# Side-Chain Changes in a Nanobody against a TipAS Antibiotic-Recognition Domain

The most distinctive feature of this site is a tryptophan, the only one in the target chain, lying on a helix among greasy and positively charged neighbours. The target is a TipAS antibiotic-recognition domain-containing protein from Lachnospiraceae. Both structures and outcomes here are computed predictions; no assay was run.

Target sequence: MKNGKKHYIKTVSSEEMQKGYAKVVEWYGGKEQFLSVANNPISKEAAESYNQQFDNLLYKLAAKKVCSPDSSEVRELVSEYGFLMKQLSQIKKEHGLMVAQAQYYRNEKIKPMIDEKYGNGTAEFFAQAFEAFYKDK

Starting nanobody: EVQLVESGGGLVQAGGSLRLFCAASGFTYDYKLGAWLRQAPGKRREWVALIFDDGSILYADSVKDRFTISRDNAKNTVSLQMNSLKPEDTAIYFCARVTYRGIRLWGQGTQVTVSS

Backbone model:
């Protein structure tokens, strides 16, 4: 990357900016909701607590790998995860963030790391469980 | 565990340029969103530029065509090239990242002052 050079100027079209804005709406519910979080950050201690709660839920979910990703036990755990996501992000609907999270578990660099941490085949199971819960929502 | 550190701020004359850098220690691919926000004296934080994990970008109208956000995953950095600076751009600039778990990480900010 050629840092610090003034000759590099790249503009972004109205259509490209509309796509970025649409993600803010989809993930956070809008500009003001996004900025509300930016102006009212949670403490480092609270963030660490949320991260541990997410890890605990994922360990519980991994233990249900023998179940259908759409089983009631799996759905309950995904629902708890979604509730935490909603609380942490201060949003009304967590659907967009949770669907994005499912796709993240299928990322070629991330999938092996998740499987190493939680067990073989677990990243795909997480993705399927999140998708099953949030489809049609 | 993950820390964000801003650099590149300073004093510059109107019409000049600065490049801000945001470096993260730790895991480089565990975020959905990189961002620059700014806070002018007496005002709330407002966004300047957002870059999403798929590369899509959003700028504030006031900086469109003058600022460019970019990402270097190999160096675990998000940067902001600021051209044609105006006194109105004077603010503390904050780097932020949103992890895939939705946790927002902040830097401490870097001062940018644009003199007329």
């Amino acid at each position: 990357m050629k840092n610090g050079k003034k000759h590099y100027i790249k503009t972004v079209s109205s259509e490209e900016m509309q796509k970025g804005y649409a993600k803010v709406v989809e993930w956070y519910g809008g500009k003001e909701q996004f900025l509300s979080v930016a102006n009212n950050p949670i403490s480092k201690e609270a963030a660490e607590s949320y991260n541990q709660q997410f890890d605990n839920l994922l360990y519980k979910l991994a233990a249900k790998k023998v179940c259908s990703p759409d089983s009631s036990e799996v759905r309950e755990l995904v629902s708890e995860y979604g509730f935490l996501m909603k609380q942490l992000s201060q949003i009304k609907k967590e659907h967009g963030l949770m669907v994005a999270q499912a796709q993240y578990y299928r990322n070629e660099k991330i999938k092996p790391m998740i499987d190493e941490k939680y067990g073989n085949g677990t990243a795909e199971f997480f993705a399927q469980a999140f998708e099953a819960f949030y489809k049609d929502k | 565990e993950v820390q964000l550190v801003e650099s590149g701020g300073g004093l510059v004359q109107a019409g000049g340029s600065l490049r801000l850098f945001c470096a993260a220690s730790g895991f480089t691919y565990d975020y959905k969103l990189g961002a620059w926000l700014r806070q002018a004296p007496g005002k709330r934080r407002e966004w300047v530029a957002l870059i999403f994990d798929d590369g899509s970008i959003l700028y504030a109208d006031s900086v469109k065509d003058r600022f460019t956000i970019s990402r270097d995953n190999a160096k675990n950095t998000v940067s902001l090239q600021m051209n044609s600076l105006k006194p109105e751009d004077t603010a503390i600039y904050f780097c932020a990242r949103v992890t895939y778990r939705g946790i927002r990480l902040w830097g401490q900010g870097t001062q940018v002052t644009v003199s007329s």

Residues are numbered sequentially along each chain. The tryptophan is W27 of the target. In the starting model, binder K32 (CDR1) and F52 (CDR2) packed against it, binder L58 (CDR2) covered M17, G20 and Y21, and binder R101 (CDR3) formed a salt bridge with D55. This nanobody was the first template; each mutant below was compared with the template of its time.

## Y29F/K32R/L33Y/R101K

Three swaps fell in CDR1 and one in CDR3. Y29 packed on the target's K109 and bonded to Y104 through its backbone; K32 packed on W27 and hydrogen-bonded to Q101 and the L97 backbone; L33 packed on F34; R101 held D55, N51 and Y118. Due to these swaps, the interaction was predicted to be undermined, and the template stayed. F29 moved to M113, R32 kept W27 and Q101, Y33 gained W27 and Y28, and K101 kept D55 and N51. With so much retained, the contacts do not single out a cause.

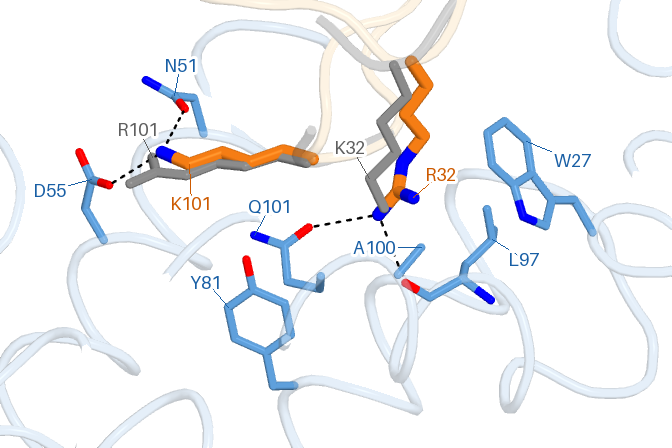
Close-up of R101K and K32R with target residues W27, N51, D55, L97 and Q101; old side chains are gray, new ones orange and target residues blue. These views use one predicted model apiece and draw its polar contacts as dashes; the text follows the consensus of the predictions, so the two can differ.

## I57Y/R101I/I103G

I57 (CDR2) made only light contact around V12 and E16 of the target. In CDR3, R101 paired with D55, and I103 packed on N51 and L88. Of the two, the template was the better predicted binder, so it was kept. Y57 gained hydrogen bonds to S13 and E16, but I101 reached only M85, G103 held nothing steadily, and the pose shifted. A likely cost was the charge lost at 101, since isoleucine cannot pair with D55.

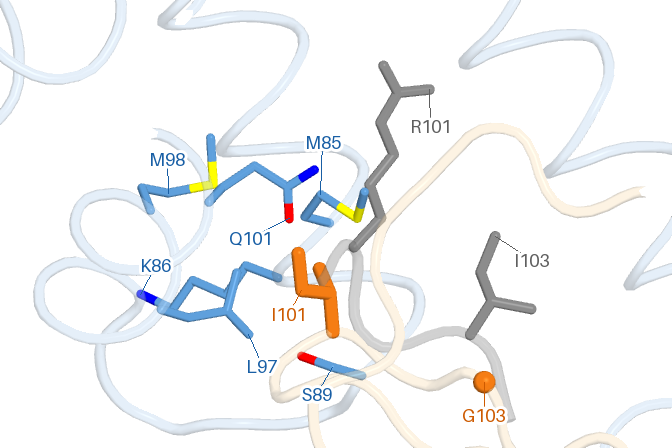
Close-up of R101I and I103G, the old binder laid onto the new pose, with target residues M85, L88, S89 and Q101 nearby where drawn.

## Y29F/F52I/L58M/Y100R

Y29 contacted Y104 and K109 of the target, F52 packed on G20, K23 and W27, L58 on M17, G20 and Y21, and Y100 (CDR3) on Q101 and Y104. Applied to this binder, the four swaps were predicted to be detrimental to binding the target; the template was unchanged. R100 kept its neighbours and M58 exchanged M17 for V24, while I52 lost G20 and F29 nearly lost touch. The smaller, non-aromatic I52 probably covered the W27 patch less well.

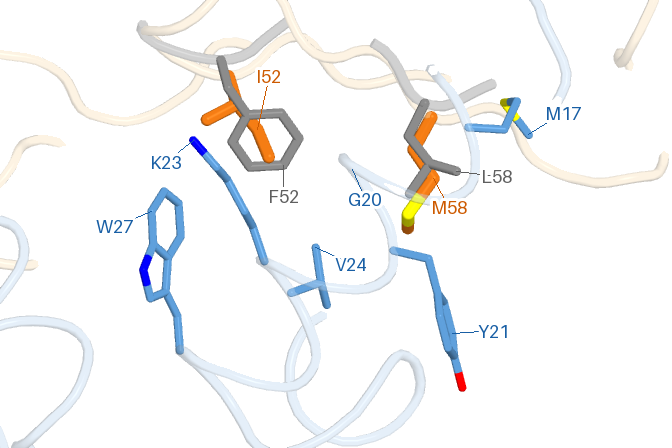
Close-up of L58M and F52I with target residues M17, G20, Y21, K23, V24 and W27.

## T28P/Y29F/K32Y/Y100R

T28 had no steady contact. Y29 touched the target's Y104 and K109, K32 held W27, L97 and Q101, and Y100 lay on Q101 and Y104. Due to these swaps, the interaction was predicted to be essentially undisturbed, and the template was retained. P28 and F29 held nothing steadily and Y32 only grazed W27, but R100 packed on W27 and Y104. In the shifted pose, new contacts from L33, F52 and D53 may have offset the losses.

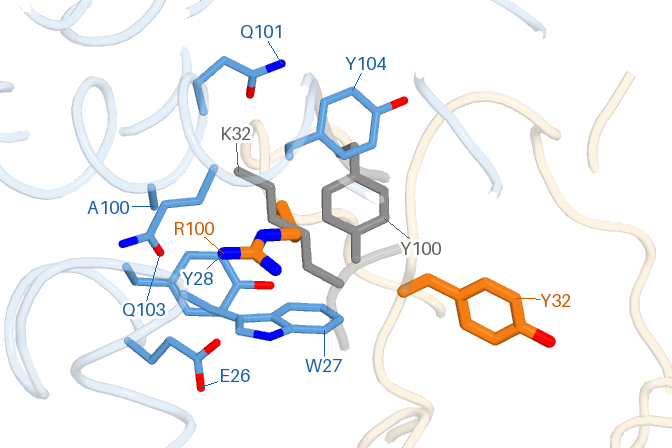
Close-up of Y100R and K32Y with target residues E26, W27, Y28, Q101 and Y104.

## K32W/L58F/I103R

K32 packed on the target's W27 and bonded to L97 and Q101; L58 packed on M17, G20 and Y21; I103 packed on N51 and L88. Of the two, the template was by far the better predicted binder, and it remained in place. The mutant's model gave no trustworthy placement, so its contacts cannot be read. Putting a charged arginine where isoleucine had met L88 is one plausible cost.

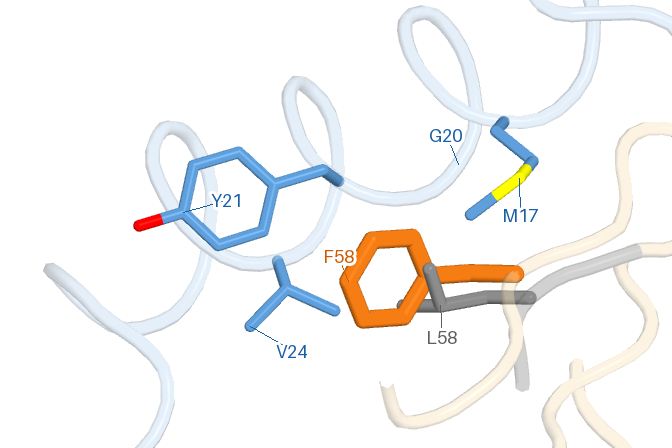
Close-up of L58F with target residues M17, G20, Y21 and V24.

## Y29W/K32L/S56R/R104L

Y29 and K32 had their usual contacts with Y104, K109, W27, L97 and Q101 of the target. S56 (CDR2) lay lightly near K23, and R104 (CDR3) packed on V37. Applied to this binder, the swaps were predicted to be strongly detrimental to binding the target, and the template stood. W29 packed on K109 and I110, L32 on L97 and A100, and L104 on V37 and A38. R56 sat against K19 and close to K23, where like charges probably repelled.

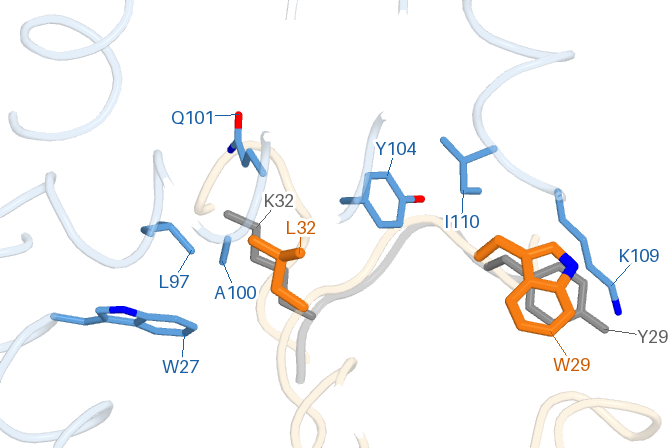
Close-up of K32L and Y29W with target residues W27, L97, A100, Y104, K109 and I110.

## Y29E/S56I/I57Y/Y100R

Y29 contacted the target's Y104 and K109, S56 and I57 made light contacts with the helix carrying E16 and K23, and Y100 packed on Q101 and Y104. Due to these swaps, the interaction was predicted to be reinforced, and all four became part of the template. E29 had no steady partner, but I56 packed on K19 and K23, and Y57 packed on V12 and E16 and hydrogen-bonded to E16. R100 formed a salt bridge with E26, an attraction of opposite charges that likely helped in this shifted pose.

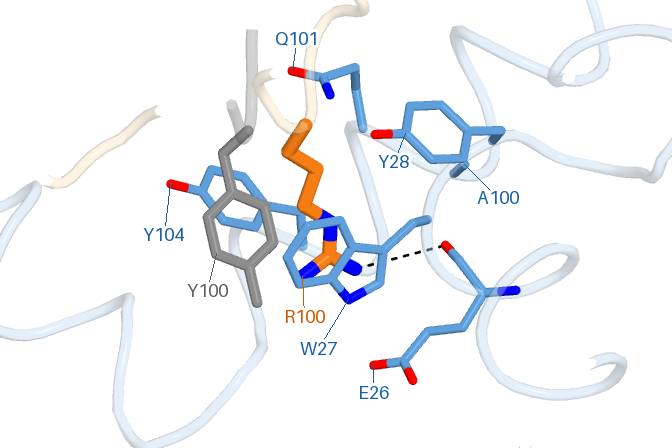
Close-up of Y100R with target residues E26, W27, Y28, Q101 and Y104.

## L33F/F52L/L58Y/R100S

In the new template, L33 lay lightly near W27 and F34 of the target, F52 packed on K23, V24 and W27, L58 on M17, G20 and Y21, and R100 paired with E26. Of the two, the template was by far the better predicted binder and was kept. No reliable pose emerged for the mutant. Uncharged S100 could not have kept the salt bridge, which may be part of the reason.

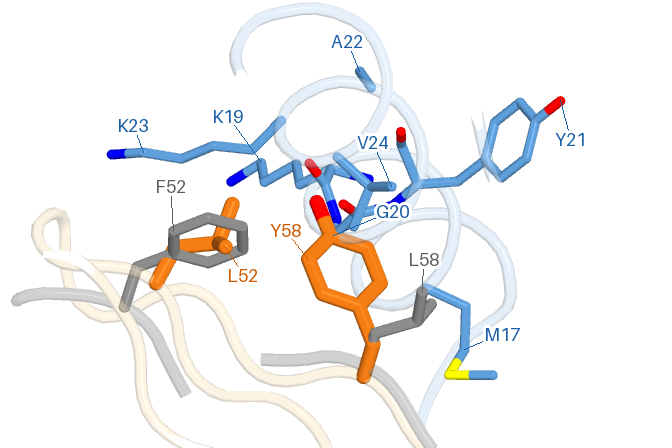
Close-up of L58Y and F52L, the variant laid onto the earlier design's pose, with target residues M17, G20, Y21, K23 and V24.

## K32L/D53E/V98L

K32 now packed only on the target's W27, D53 (CDR2) lay lightly near K23, and V98 (CDR3) near Y28 and V37. Applied to this binder, the swaps were predicted to be beneficial for binding the target, and all three joined the template. L32 packed on W27 and L97, and L98 on W27 and S89, while E53 had no steady contact. The likely gain was greasy surface against W27, although K32L had also occurred in a much weaker mutant with other partners.

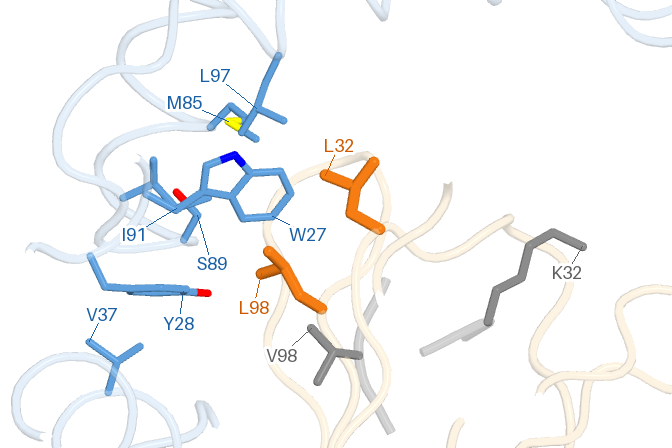
Close-up of V98L and K32L with target residues W27, Y28, V37, S89 and L97.

## L32M/I56S/Y57I/G102L

L32 packed on W27 and L97 of the target, I56 on K19, and Y57 on V12 and E16 with a hydrogen bond to E16; G102 (CDR3) shared a backbone hydrogen bond with S89. Due to these swaps, the interaction was predicted to be severely undermined, and the template held. The mutant had no dependable pose. Isoleucine at 57 has no polar group for E16, a possible contributor.

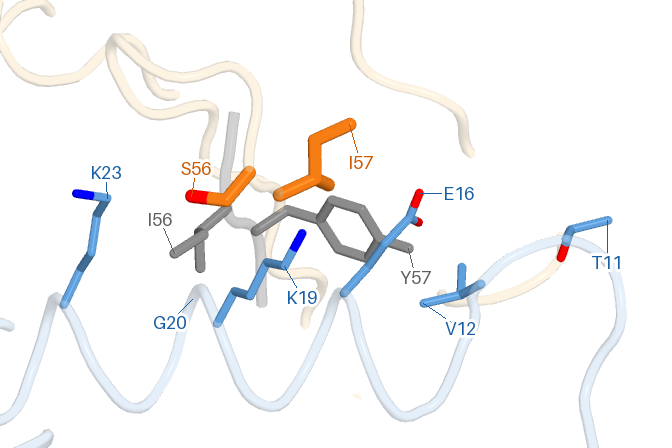
Close-up of Y57I and I56S with target residues V12, E16, K19, G20 and K23.

## T28S/Y31N/G34S/Y59N

T28, Y31 and G34, all in CDR1, had no steady contacts; Y59 (CDR2) packed on the target's V12 and M17. Of the two, the mutant was the better predicted binder, and its four swaps entered the template. S28, N31 and S34 still touched nothing steadily, and N59 kept only M17. The visible gains lay at unswapped residues: E29 formed a salt bridge with K109, and D30 hydrogen-bonded to Y104. The opposite charges of E29 and K109 probably helped.

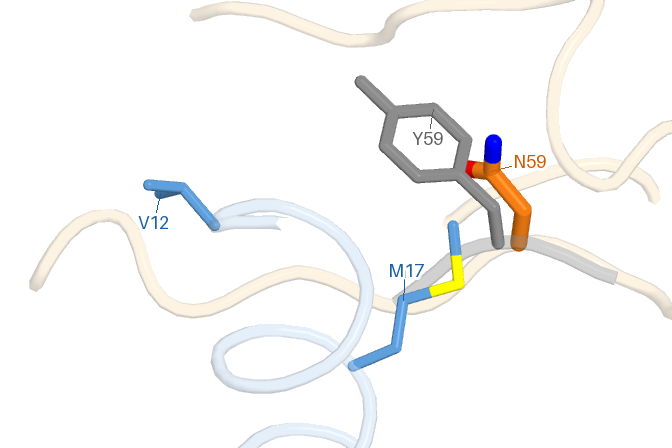
Close-up of Y59N with target residues V12 and M17.

## Y57F/R104K/L105E

Y57 packed on E16 and M17 of the target, R104 packed on V37 and hydrogen-bonded to the backbones of V37, N40 and L88, and L105 (CDR3) lightly touched A47. Applied to this binder, the swaps were predicted to be strongly detrimental to binding the target, leaving the template as it was. F57 kept both neighbours and E105 had none. K104 kept V37 but lost N40 and L88; lysine's smaller polar group probably could not serve all three.

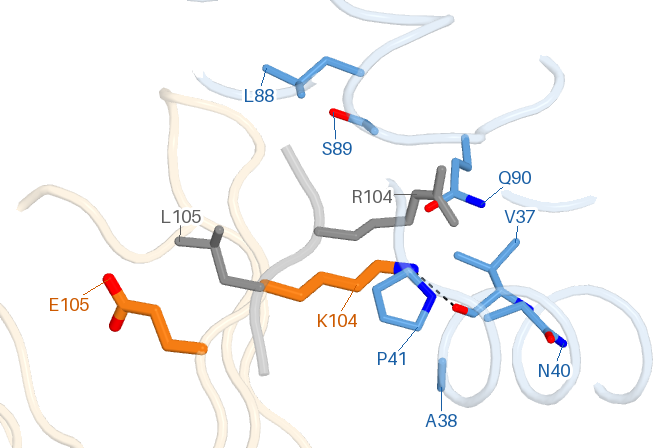
Close-up of R104K and L105E with target residues V37, N40, P41, L88 and S89.

## E29Y/I56S/N59Y/R100Y

These swaps restored the starting residues at four positions. E29 paired with the target's K109 and packed on Y104, I56 lay on K19, N59 on M17, and R100 on Q101 and Y104. Due to the swaps, the interaction was predicted to be severely undermined, so the template was not replaced. S56 kept K19, Y59 made only faint contact, and Y100 packed on A100, Q101 and Y104. Y29 still packed on K109, but without the negative charge, a likely loss.

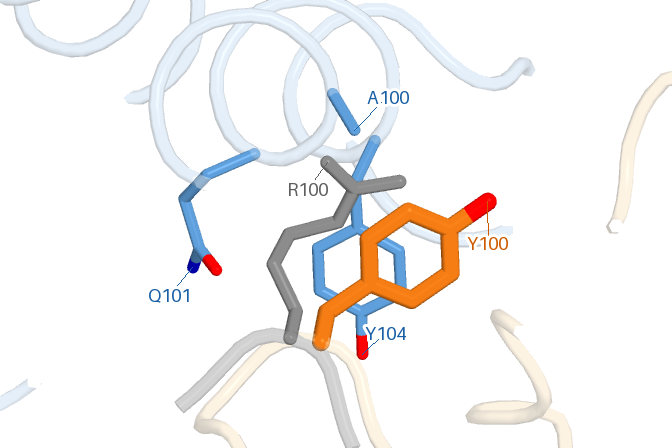
Close-up of R100Y with target residues A100, Q101 and Y104.

## F27L/F52P/N59R/R101M

F27 (CDR1) packed on I110 and M113 of the target, F52 on K23, V24 and W27, and N59 on M17; R101 packed on F54, hydrogen-bonded to N51 and paired with D55. Of the two, the template was by far the better predicted binder and stayed. The mutant's pose was too uncertain to interpret. Methionine, being uncharged, could not have replaced R101's salt bridge, a probable part of the loss.

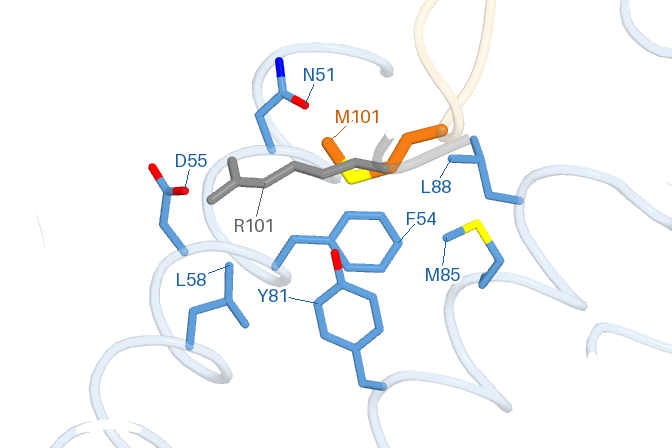
Close-up of R101M with target residues N51, F54, D55, Y81, M85 and L88.

## L58V/L98K/I103F

L58 packed on M17, G20, Y21 and K31 of the target, L98 on W27 and S89, and I103 on I42 and A47. Applied to this binder, the swaps were predicted to be strongly detrimental to binding the target, and the template persisted. V58 lost K31, and F103 moved to F34. K98 gained a hydrogen bond to S89 but left W27, where a charged lysine was probably a poor substitute for leucine.

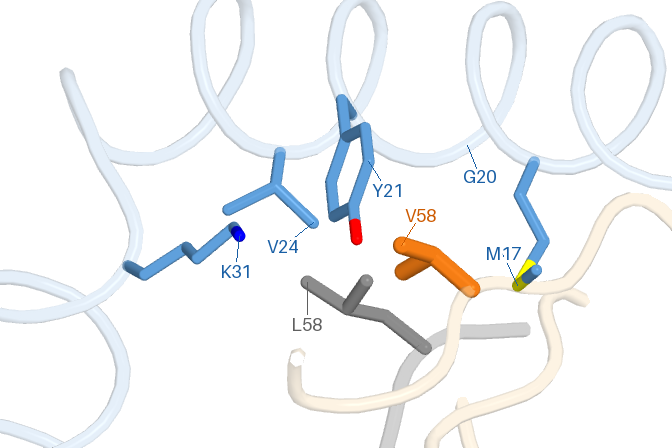
Close-up of L58V with target residues M17, G20, Y21, V24 and K31.

## Y57I/L98I/R100Y

Y57 packed on the target's E16 and M17, L98 on W27 and S89, and R100 on Q101 and Y104. Due to these swaps, the interaction was predicted to be severely undermined, and the template again stood. The pose shifted: I57 kept only a backbone hydrogen bond to E16, I98 packed on F34, and Y100 packed on A100, Q101 and Y104. Losing L98's greasy contact with W27 was a likely cost.

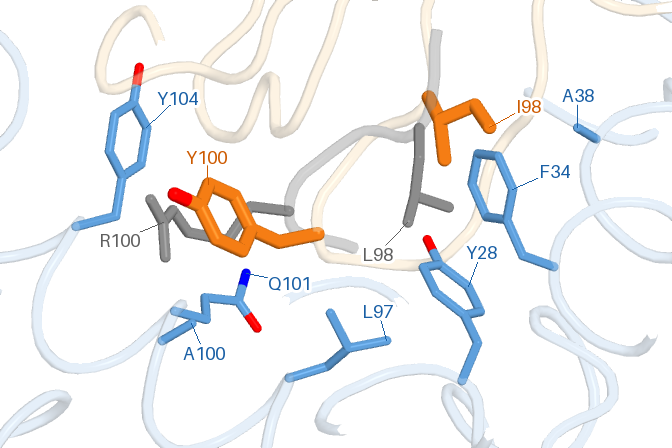
Close-up of R100Y and L98I with target residues Y28, F34, L97, A100, Q101 and Y104.

## The Final Template

The best design overall was the T28S/Y31N/G34S/Y59N mutant, which also carried Y29E/S56I/I57Y/Y100R and K32L/D53E/V98L. It was predicted to bind far better than the starting nanobody.

Final nanobody: EVQLVESGGGLVQAGGSLRLFCAASGFSEDNLLSAWLRQAPGKRREWVALIFEDGIYLNADSVKDRFTISRDNAKNTVSLQMNSLKPEDTAIYFCARLTRRGIRLWGQGTQVTVSS

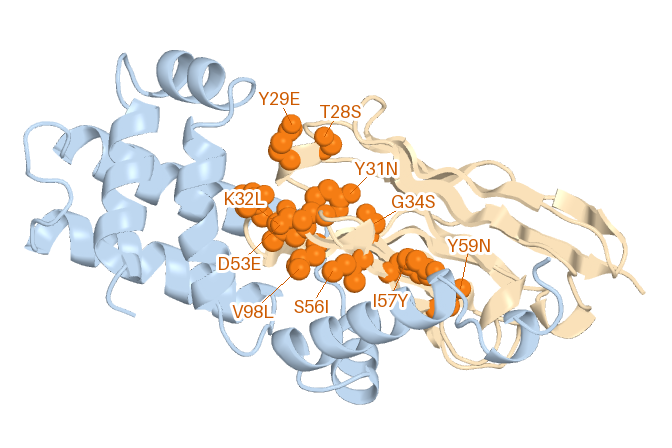
The whole final complex, with the target pale blue, the binder pale orange and side chains that differ from the start shown as orange spheres.

## What This Target Wants from a Binder

Every mutant combined several swaps, so these lessons concern positions, not proven single effects. Around the target's W27, the predictions favored F52 and leucines at binder positions 32 and 98. No replacement tried at 52 or for L98 improved the design, while position 32 depended on its companions. L58 suited the M17, G20 and Y21 patch; methionine, phenylalanine, tyrosine and valine all appeared in losing mutants.

Charge mattered at the edges. R101 facing D55 and R104 facing the backbones of V37, N40 and L88 were best left as arginine. E29 suited K109, and R100 was favored beside Q101 and Y104 in the later templates, though Y100R alone cannot be credited. Near K19 and K23, I56 looked preferable to serine or arginine, and Y57 beside E16 fared best in the later templates.

The predictions therefore advise against placing positive charge near K19 and K23 or against W27, removing the arginines at 101 and 104, or replacing I103, for which glycine, arginine and phenylalanine all came with losses.